Tuning a minibinder against a polymerase nucleotidyl transferase domain

The target is a polymerase nucleotidyl transferase domain-containing protein. Its binding site spans helices, strands and loops, and mixes hydrophobic patches with acidic and basic side chains. The binder is a 66-residue minibinder. Nothing here comes from a binding experiment: every structure and outcome is computed.

Target sequence: MLKEPYATLLNKMVKILEEEFGDDLVSVVLYGSVARGDNRRDSDVDLLVVIKGLPKDSMLKRIRLFETKVEDRLGLEELWSKGYYISLSPVLKTPEEAEKFSPLYLDMVYDAIILYDKDLFFTRILQKLRERLEELGAERVKMGKRWYWVLKKGSKFGETVEL

Starting binder: MKLREIKKLAKQVFAMHGVVVFRPLPVNDDDFIFEEAVELIATHPELFSDEDIEFFEEYKDVYENR

Modelled complex:
């Protein structure tokens, strides 16, 4: 269960995203320590946001688009004054880009909370990844609060793994 | 302001183009993500806009000296 103030903040964020992007909004995925519930008050809020029609030529433009259209409208300064030093840490992809594997998906596959998902778009991507990890015999190994993935039993160190 | 943006850019670069090799992978660690982004831009600059490369090169030391 998602704790306050994150539940209220993220519900507001999703509503802003729906307003700004309409039918182009495909998925909003929370991952990382906030999704697991082991975050600090100063932990980043790790997000994957899948939107049709994002600028393809500059990632900086995507970051600034999200800052001006979403982050600046959330009232984060009020949360800071209450001791919640929240910063958003978004990754922004088109649907076509989201279908390509990213190493960050390894931190999502078991822990992510999907906040918005048109036609189960990202749910299906994570299901396929989970199945592939099982085929490889992949394991998460916990060391303190961090996780390492051991992706393929019997593979040589440094071998590229296709996921 | 610039620290947050260089971190976000590094994460976006890693998310878009990062690869997995068979070794222990701290995929959610900011320093790991940053180091991978540095390597990707250096070895595969053709994947990135001039704007992204220029911003990264101008401000990467903000992260390294934090």
């Amino acid at each position: 269960m998602l704790k306050e103030p994150y539940a209220t903040l993220l519900n507001k964020m999703v509503k802003i995203l729906e307003e700004e992007f309409g039918d182009d909004l495909v998925s909003v995925v929370l991952y990382g320590s906030v999704a697991r519930g082991d975050n600090r008050r100063d932990s980043d809020v790790d997000l994957l946001v899948v939107i049709k029609g994002l600028p393809k030529d500059s990632m900086l433009k995507r970051i600034r688009l999200f800052e001006t259209k979403v982050e600046d409208r959330l009232g984060l300064e009020e949360l800071w004054s209450k001791g919640y030093y929240i910063s958003l840490s978004p990754v922004l992809k088109t649907p076509e880009e989201a279908e390509k594997f990213s190493p960050l998906y390894l931190d999502m596959v078991y822990d992510a909370i999907i906040l918005y998902d048109k036609d189960l778009f990202f749910t299906r991507i994570l299901q396929k990844l989970r199945e592939r990890l099982e085929e490889l015999g992949a394991e998460r190994v916990k060391m303190g609060k961090r996780w390492y993935w051991v992706l393929k039993k019997g593979s040589k160190f440094g071998e590229t793994v296709e996921l | 302001m610039k620290l947050r943006e260089i971190k976000k850019l590094a994460k976006q670069v890693f998310a878009m183009h990062g690869v997995v090799v068979f070794r222990p992978l701290p995929v959610n660690d900011d320093d790991f993500i940053f180091e991978e982004a540095v390597e990707l831009i250096a070895t595969h600059p053709e994947l990135f806009s001039d704007e992204d490369i220029e911003f990264f090169e101008e401000y990467k030391d903000v992260y390294e000296n934090r």

Each mutant is compared with the reference, the best design so far, beginning with the starting binder. Mutated residues are always the binder's, and the partners they touch are the target's.

We begin with valine 19 to aspartate and phenylalanine 48 to tyrosine. Val19 grazes the target's Pro103, while Phe48 has no lasting contact. With both mutations, the complex is predicted to be more stable, and this mutant becomes the reference. Asp19 still only grazes Pro103, Tyr48 finds no partner, and the binder's Val20 loses a backbone hydrogen bond to the target's Val161. These contacts do not explain the gain.

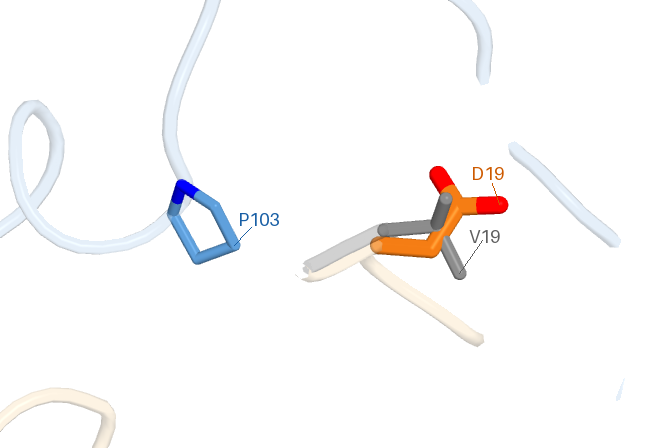
Valine 19 to aspartate beside Pro103, with the old side chain in gray, the new one in orange and target residues in blue. These views use one predicted model apiece and draw its polar contacts as dashes; a bond that most other predictions lack is treated as absent in the text.

Next comes lysine 7 to histidine. Lys7, in the first helix, forms a salt bridge with the target's Asp44. The mutation weakens predicted affinity, so the reference stands. His7 holds no steady contact, probably because a shorter, mostly neutral side chain cannot replace the charge pair.

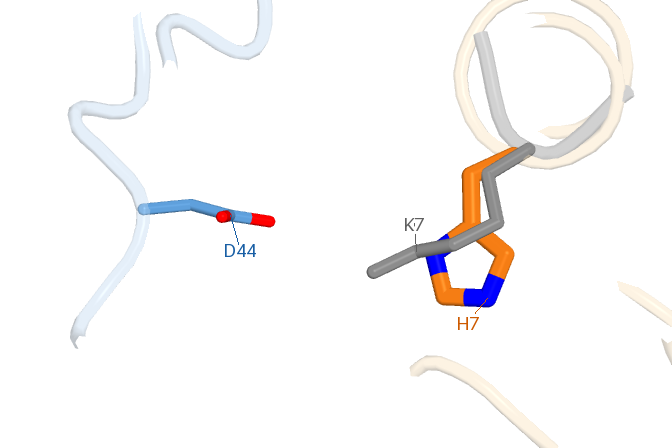
Lysine 7 to histidine, with the target's Asp44.

Now take phenylalanine 14 to tyrosine with asparagine 28 to leucine. Phe14 rests on the target's Pro103 and Leu104, and Asn28, in a loop, hydrogen bonds to Asp46 and Asp107. The pair makes predicted binding stronger, and both are carried forward. Tyr14 keeps the same partners, and Leu28 joins it on Pro103 and Leu104. Covering this hydrophobic patch may be worth more than the lost hydrogen bonds, though neither mutation is tested alone.

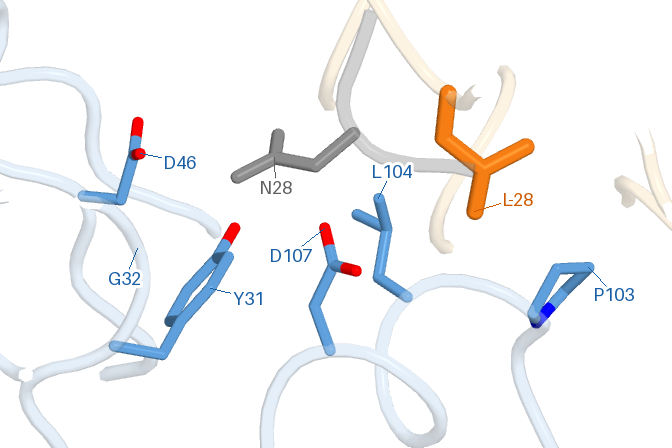
Asparagine 28 to leucine, with the target's Asp46, Pro103, Leu104 and Asp107.

Leucine 9 to phenylalanine alters a residue lying against the target's helical Met59 and Ile63. In the computed comparison, this mutant roughly matches the reference, which is kept. Phe9 holds both contacts and also reaches Leu60, so the patch seems to accept a larger hydrophobe without rewarding it.

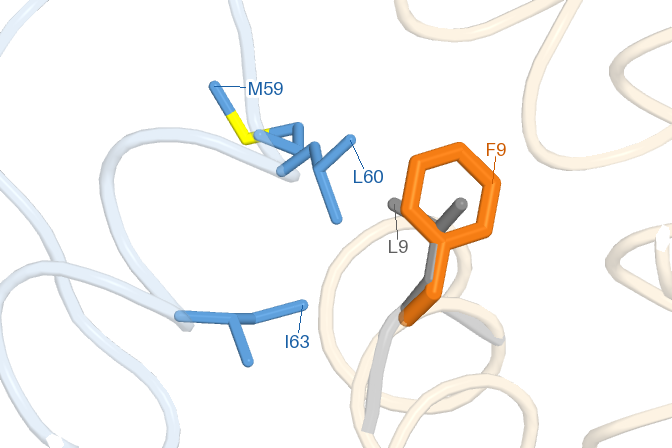
Leucine 9 to phenylalanine, with the target's Met59, Leu60 and Ile63.

Proline 26 to isoleucine changes a loop residue with no persistent target contact. The result is predicted to be a tighter binder and becomes the reference. Ile26 only brushes Pro103, Leu106 and the strand from Trp147 to Trp149. Elsewhere, the binder's Met16 gains contact with the target's Met59 and a backbone hydrogen bond to Lys100, while Val20 loses its packing. The benefit may come from the binder settling differently as much as from the isoleucine's own contacts.

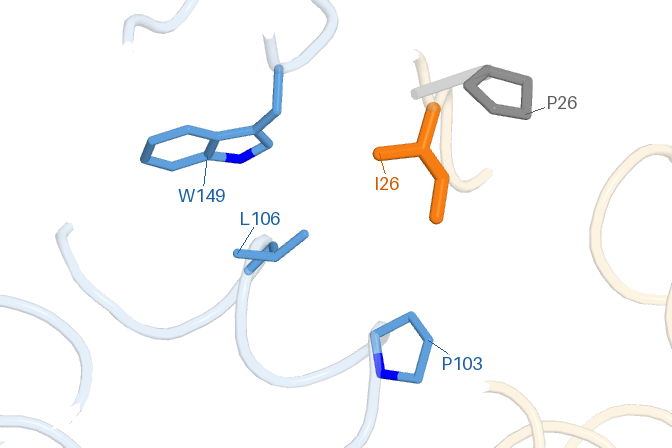
Proline 26 to isoleucine, with the target's Pro103, Leu106 and Trp149.

Consider lysine 2 to arginine with aspartate 52 to arginine. Lys2 sits near the target's like-charged Arg64. Asp52, in the third helix, hydrogen bonds to Ser58 and the backbone of Met59 and Leu60. Predicted affinity falls far below the reference. Arg2 remains near Arg64, and Arg52 loses its hold on the target. A small carboxylate suits the exposed backbone NH groups at the start of a helix, whereas arginine cannot accept their hydrogen bonds, which may explain the drop.

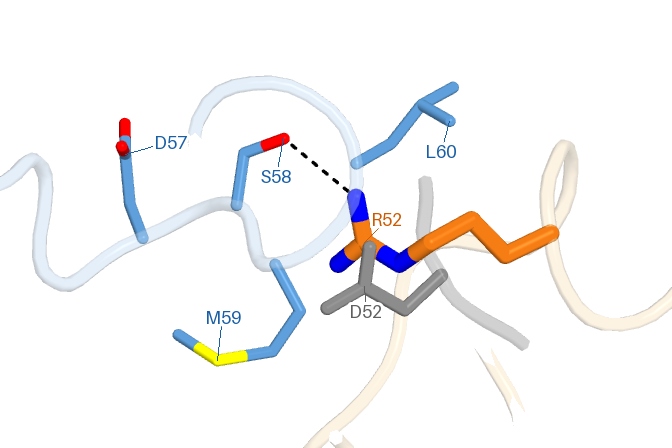
Aspartate 52 to arginine, with the target's Asp57, Ser58, Met59 and Leu60.

Another mutant combines glutamate 5 to histidine with glutamate 51 to glutamine. Glu5 pairs with the target's Arg64 but lies near the acidic Glu67, and Glu51 hydrogen bonds to Ser58. The complex is expected to be about as stable as before, so the reference stays. His5 hydrogen bonds to Glu67, while Gln51 only skims Asp57, Ser58 and Lys61. Relief from repulsion may offset the lost bonds.

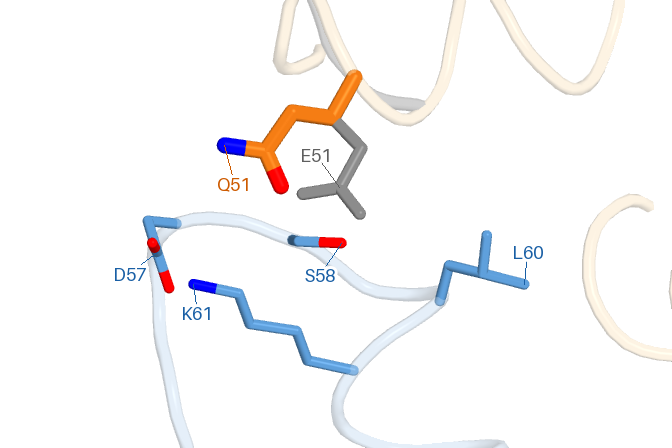
Glutamate 51 to glutamine, with the target's Asp57, Ser58, Leu60 and Lys61.

We turn to lysine 11 to alanine with glycine 18 to phenylalanine. Lys11 forms a salt bridge with the target's Asp46, hydrogen bonds to Tyr31 and Ser89, and lies against Val91 and Leu104. Gly18 grazes Pro103. Together the mutations greatly weaken predicted affinity. Phe18 settles on Pro103, but Ala11 keeps only faint contact with Val91 and Leu104. Losing the lysine's polar network is the likely cost, although the phenylalanine may contribute.

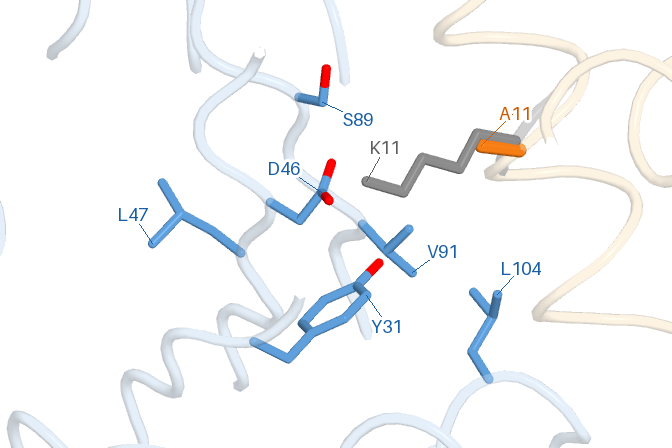
Lysine 11 to alanine, with the target's Tyr31, Asp46, Ser89, Val91 and Leu104.

Proline 24 to leucine replaces a loop residue resting on the target's Leu151. This makes predicted binding much weaker. Leu24 forms a backbone hydrogen bond with Leu151, but the binder's Met16, His17 and Asp19 lose the polar links to the target's Lys100 that they have in the reference. Proline's rigid ring may hold the loop in a shape that suits the wider interface.

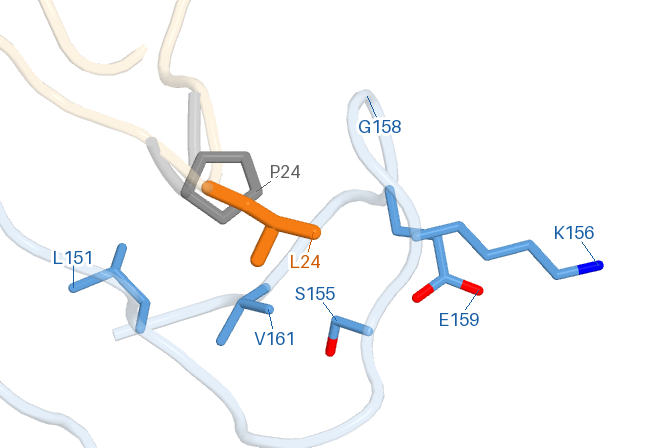
Proline 24 to leucine, with the target's Leu151, Glu159 and Val161.

Next are glutamine 12 to phenylalanine and aspartate 52 to phenylalanine. Gln12 touches the target's Met59, Val91 and Leu92 and hydrogen bonds to the Leu92 backbone, while Asp52 bonds to Ser58 through Leu60. The modelled mutant underperforms the reference. Phe12 adds contact with Ile63, and Phe52 lies on Met59 and Leu60, but both positions lose their hydrogen bonds. Aromatic packing apparently does not repay leaving those backbone groups unpartnered.

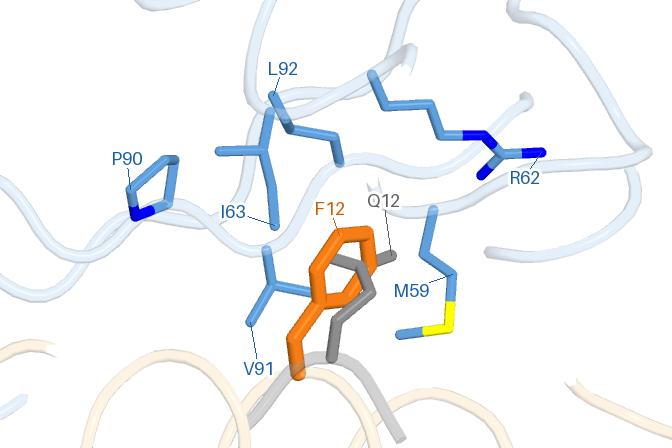
Glutamine 12 to phenylalanine, with the target's Met59, Ile63, Val91 and Leu92.

Now try lysine 7 to tyrosine with alanine 15 to histidine. Lys7 pairs with the target's Asp44. Ala15 sits on Val91, its backbone hydrogen bonding to Lys93 and Ser102. The prediction is a much looser binder. Tyr7 only grazes Asp44 and Ser89, and His15 reaches Leu104 but loses the Ser102 bond. The binder's Lys11 and Tyr14 both slip off Leu104, suggesting that crowding compounds the missing salt bridge.

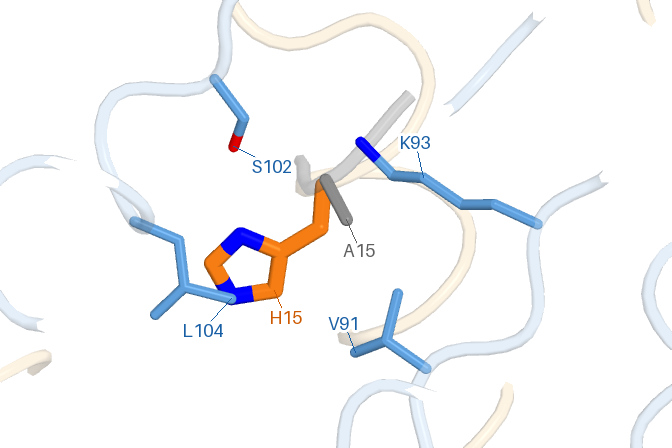
Alanine 15 to histidine, with the target's Val91, Lys93, Ser102 and Leu104.

Isoleucine 26 to lysine revisits the residue that brushes the target's Pro103, Leu106 and Trp147 to Trp149. Computed affinity is diminished against the reference. Lys26 retains only a light touch on Tyr148, and the binder's Met16 and His17 let go of the target's Lys100. A charged side chain probably fits these largely hydrophobic surroundings less well.

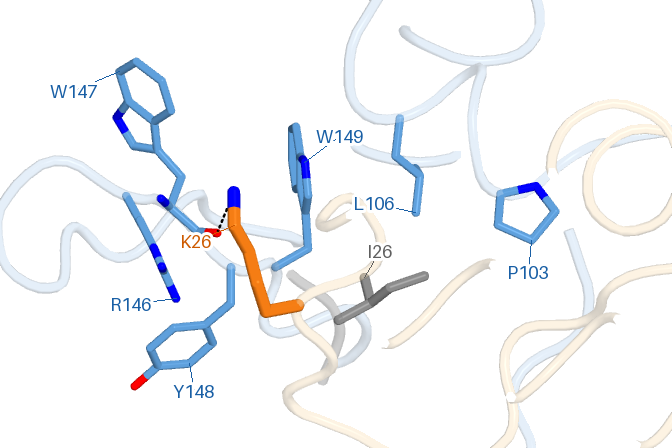
Isoleucine 26 to lysine, with the target's Pro103, Leu106 and Arg146 to Trp149.

The following mutant pairs leucine 28 to arginine with phenylalanine 55 to alanine. Leu28 lies on the target's Leu104, and Phe55 on Leu60. With these mutations, the complex is predicted to be less stable. Arg28 gains a salt bridge with Asp107, while Ala55 scarcely reaches Leu60. The new charge pair seems not to compensate for two lost hydrophobic contacts.

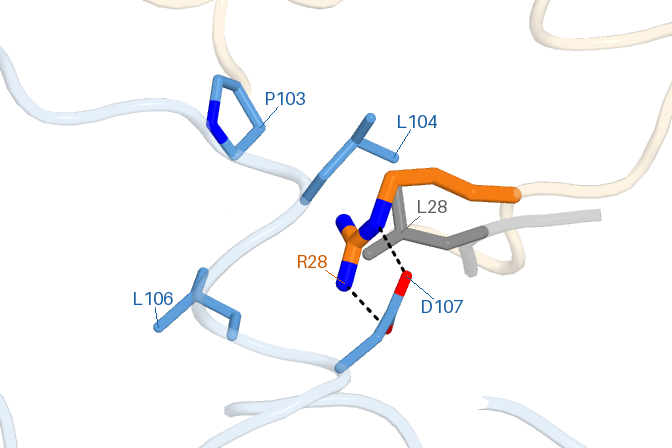
Leucine 28 to arginine, with the target's Pro103, Leu104, Leu106 and Asp107.

Take glutamate 5 to aspartate with tyrosine 14 to aspartate. Glu5 pairs with the target's Arg64, and Tyr14 covers Pro103 and Leu104. Predicted affinity weakens sharply, and the mutant cannot be placed reliably on the target, so its contacts are unknown. Since position 5 tolerated histidine in an earlier pair, suspicion falls on putting a charge against the hydrophobic patch at position 14.

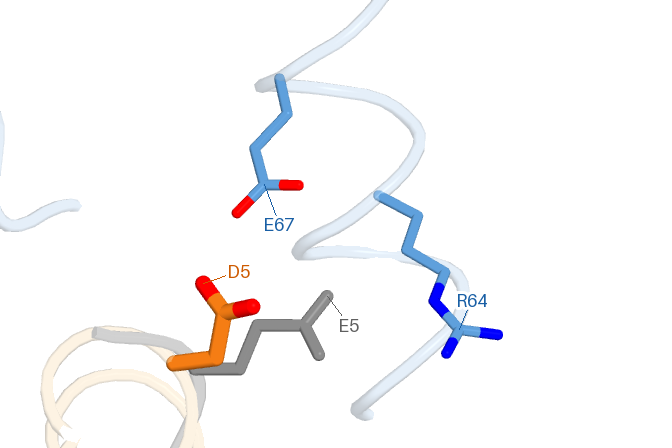
Glutamate 5 to aspartate, with the target's Arg64 and Glu67.

Aspartate 29 to alanine changes a loop residue that lies against the target's Arg146 and forms a salt bridge with it. The mutation makes modelled binding far weaker. Ala29 has no lasting contact, and the binder's Met16 and His17 lose their bonds to the target's Lys100. The charge pair probably anchors this end of the loop.

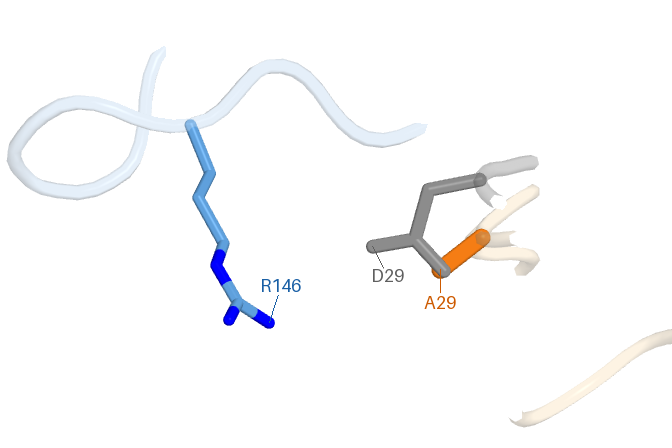
Aspartate 29 to alanine, with the target's Arg146.

We next combine lysine 11 to glutamate with proline 24 to tyrosine. Lys11 holds its network around the target's Asp46, and Pro24 rests on Leu151. In the prediction, this mutant falls far short of the reference. Glu11 loses the network and sits near the like-charged Asp44, while Tyr24 lies on Phe157 instead of Leu151. Both the reversed charge and the loss of proline's rigidity are plausible causes.

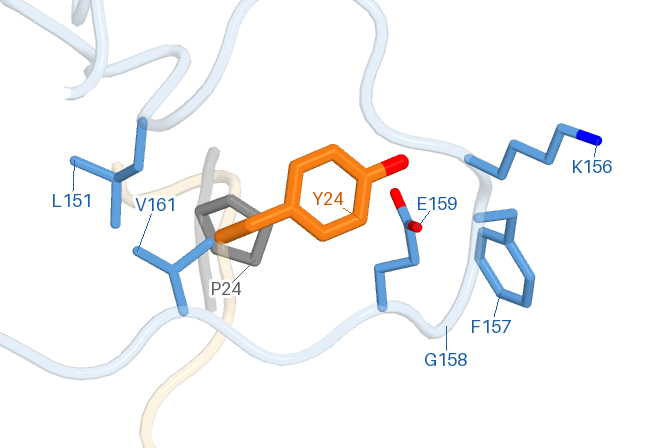
Proline 24 to tyrosine, with the target's Leu151, Phe157 and Glu159.

Lysine 7 to tyrosine with lysine 11 to tryptophan replaces the partners of the target's Asp44 and Asp46. This is expected to give a looser binder than the reference. Tyr7 makes no steady contact, and Trp11 lies against Tyr31 and Leu104 without the lysine's polar bonds. The ring may recover some packing, but neither residue complements the acidic patch.

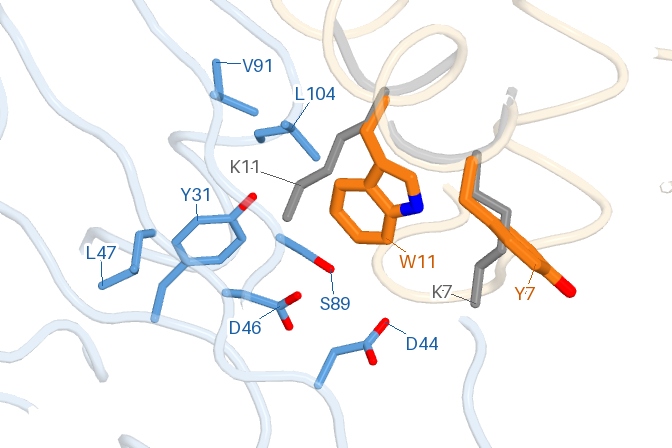
Lysine 7 to tyrosine and lysine 11 to tryptophan, with the target's Tyr31, Asp44, Asp46 and Leu104.

Glutamate 51 to aspartate shortens a side chain that hydrogen bonds to the target's Ser58. Predicted affinity is essentially retained, and the reference is unchanged. Asp51 has no persistent contact, which suggests, as Gln51 did, that this bond contributes little.

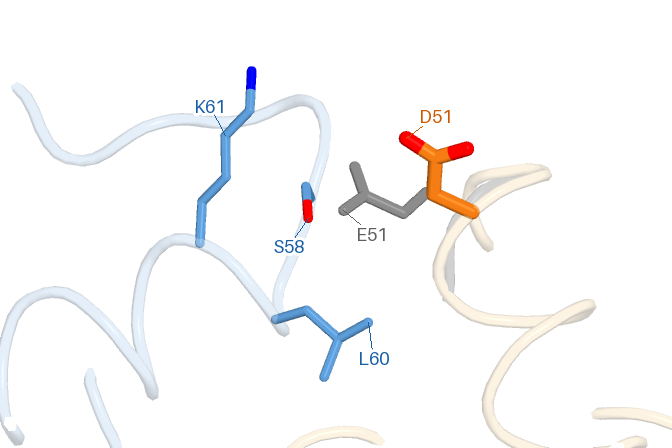
Glutamate 51 to aspartate, with the target's Ser58, Leu60 and Lys61.

The best design overall carries phenylalanine 14 to tyrosine, valine 19 to aspartate, proline 26 to isoleucine, asparagine 28 to leucine and phenylalanine 48 to tyrosine. It is predicted to bind far better than the starting binder, with a confidently modelled interface.

Final binder: MKLREIKKLAKQVYAMHGDVVFRPLIVLDDDFIFEEAVELIATHPELYSDEDIEFFEEYKDVYENR

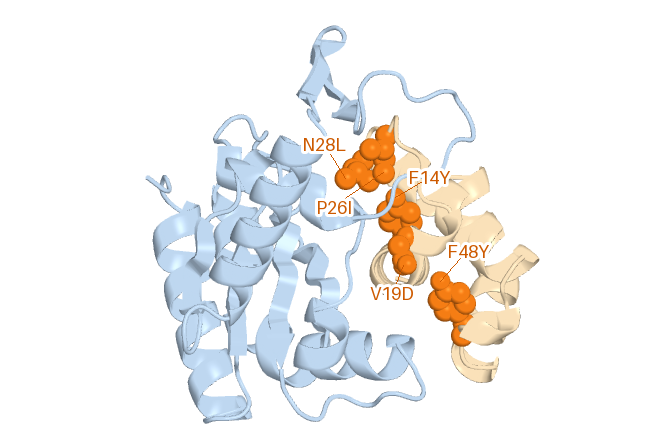
The final complex, with the target in pale blue, the binder in pale orange and the side chains that differ from the start as orange spheres.

The predictions favor a binder that meets this target's charges with opposite ones: lysines at 7 and 11 for its Asp44 and Asp46, and aspartate at 29 for its Arg146. They favor an aromatic at 14 and leucine at 28 over its Pro103 and Leu104 patch, with proline at 24 and isoleucine at 26 in the loop. Gln12 and Asp52 appear to satisfy the target's backbone, Ala15 to allow a close fit, and Phe55 to cover its Leu60, although these four are changed only in paired mutants. Binder positions 9 and 51, and perhaps 5, have some latitude. The changes to avoid are removing the anchoring charges, putting charge against hydrophobic patches, replacing Pro24, and trading backbone hydrogen bonds for bulk.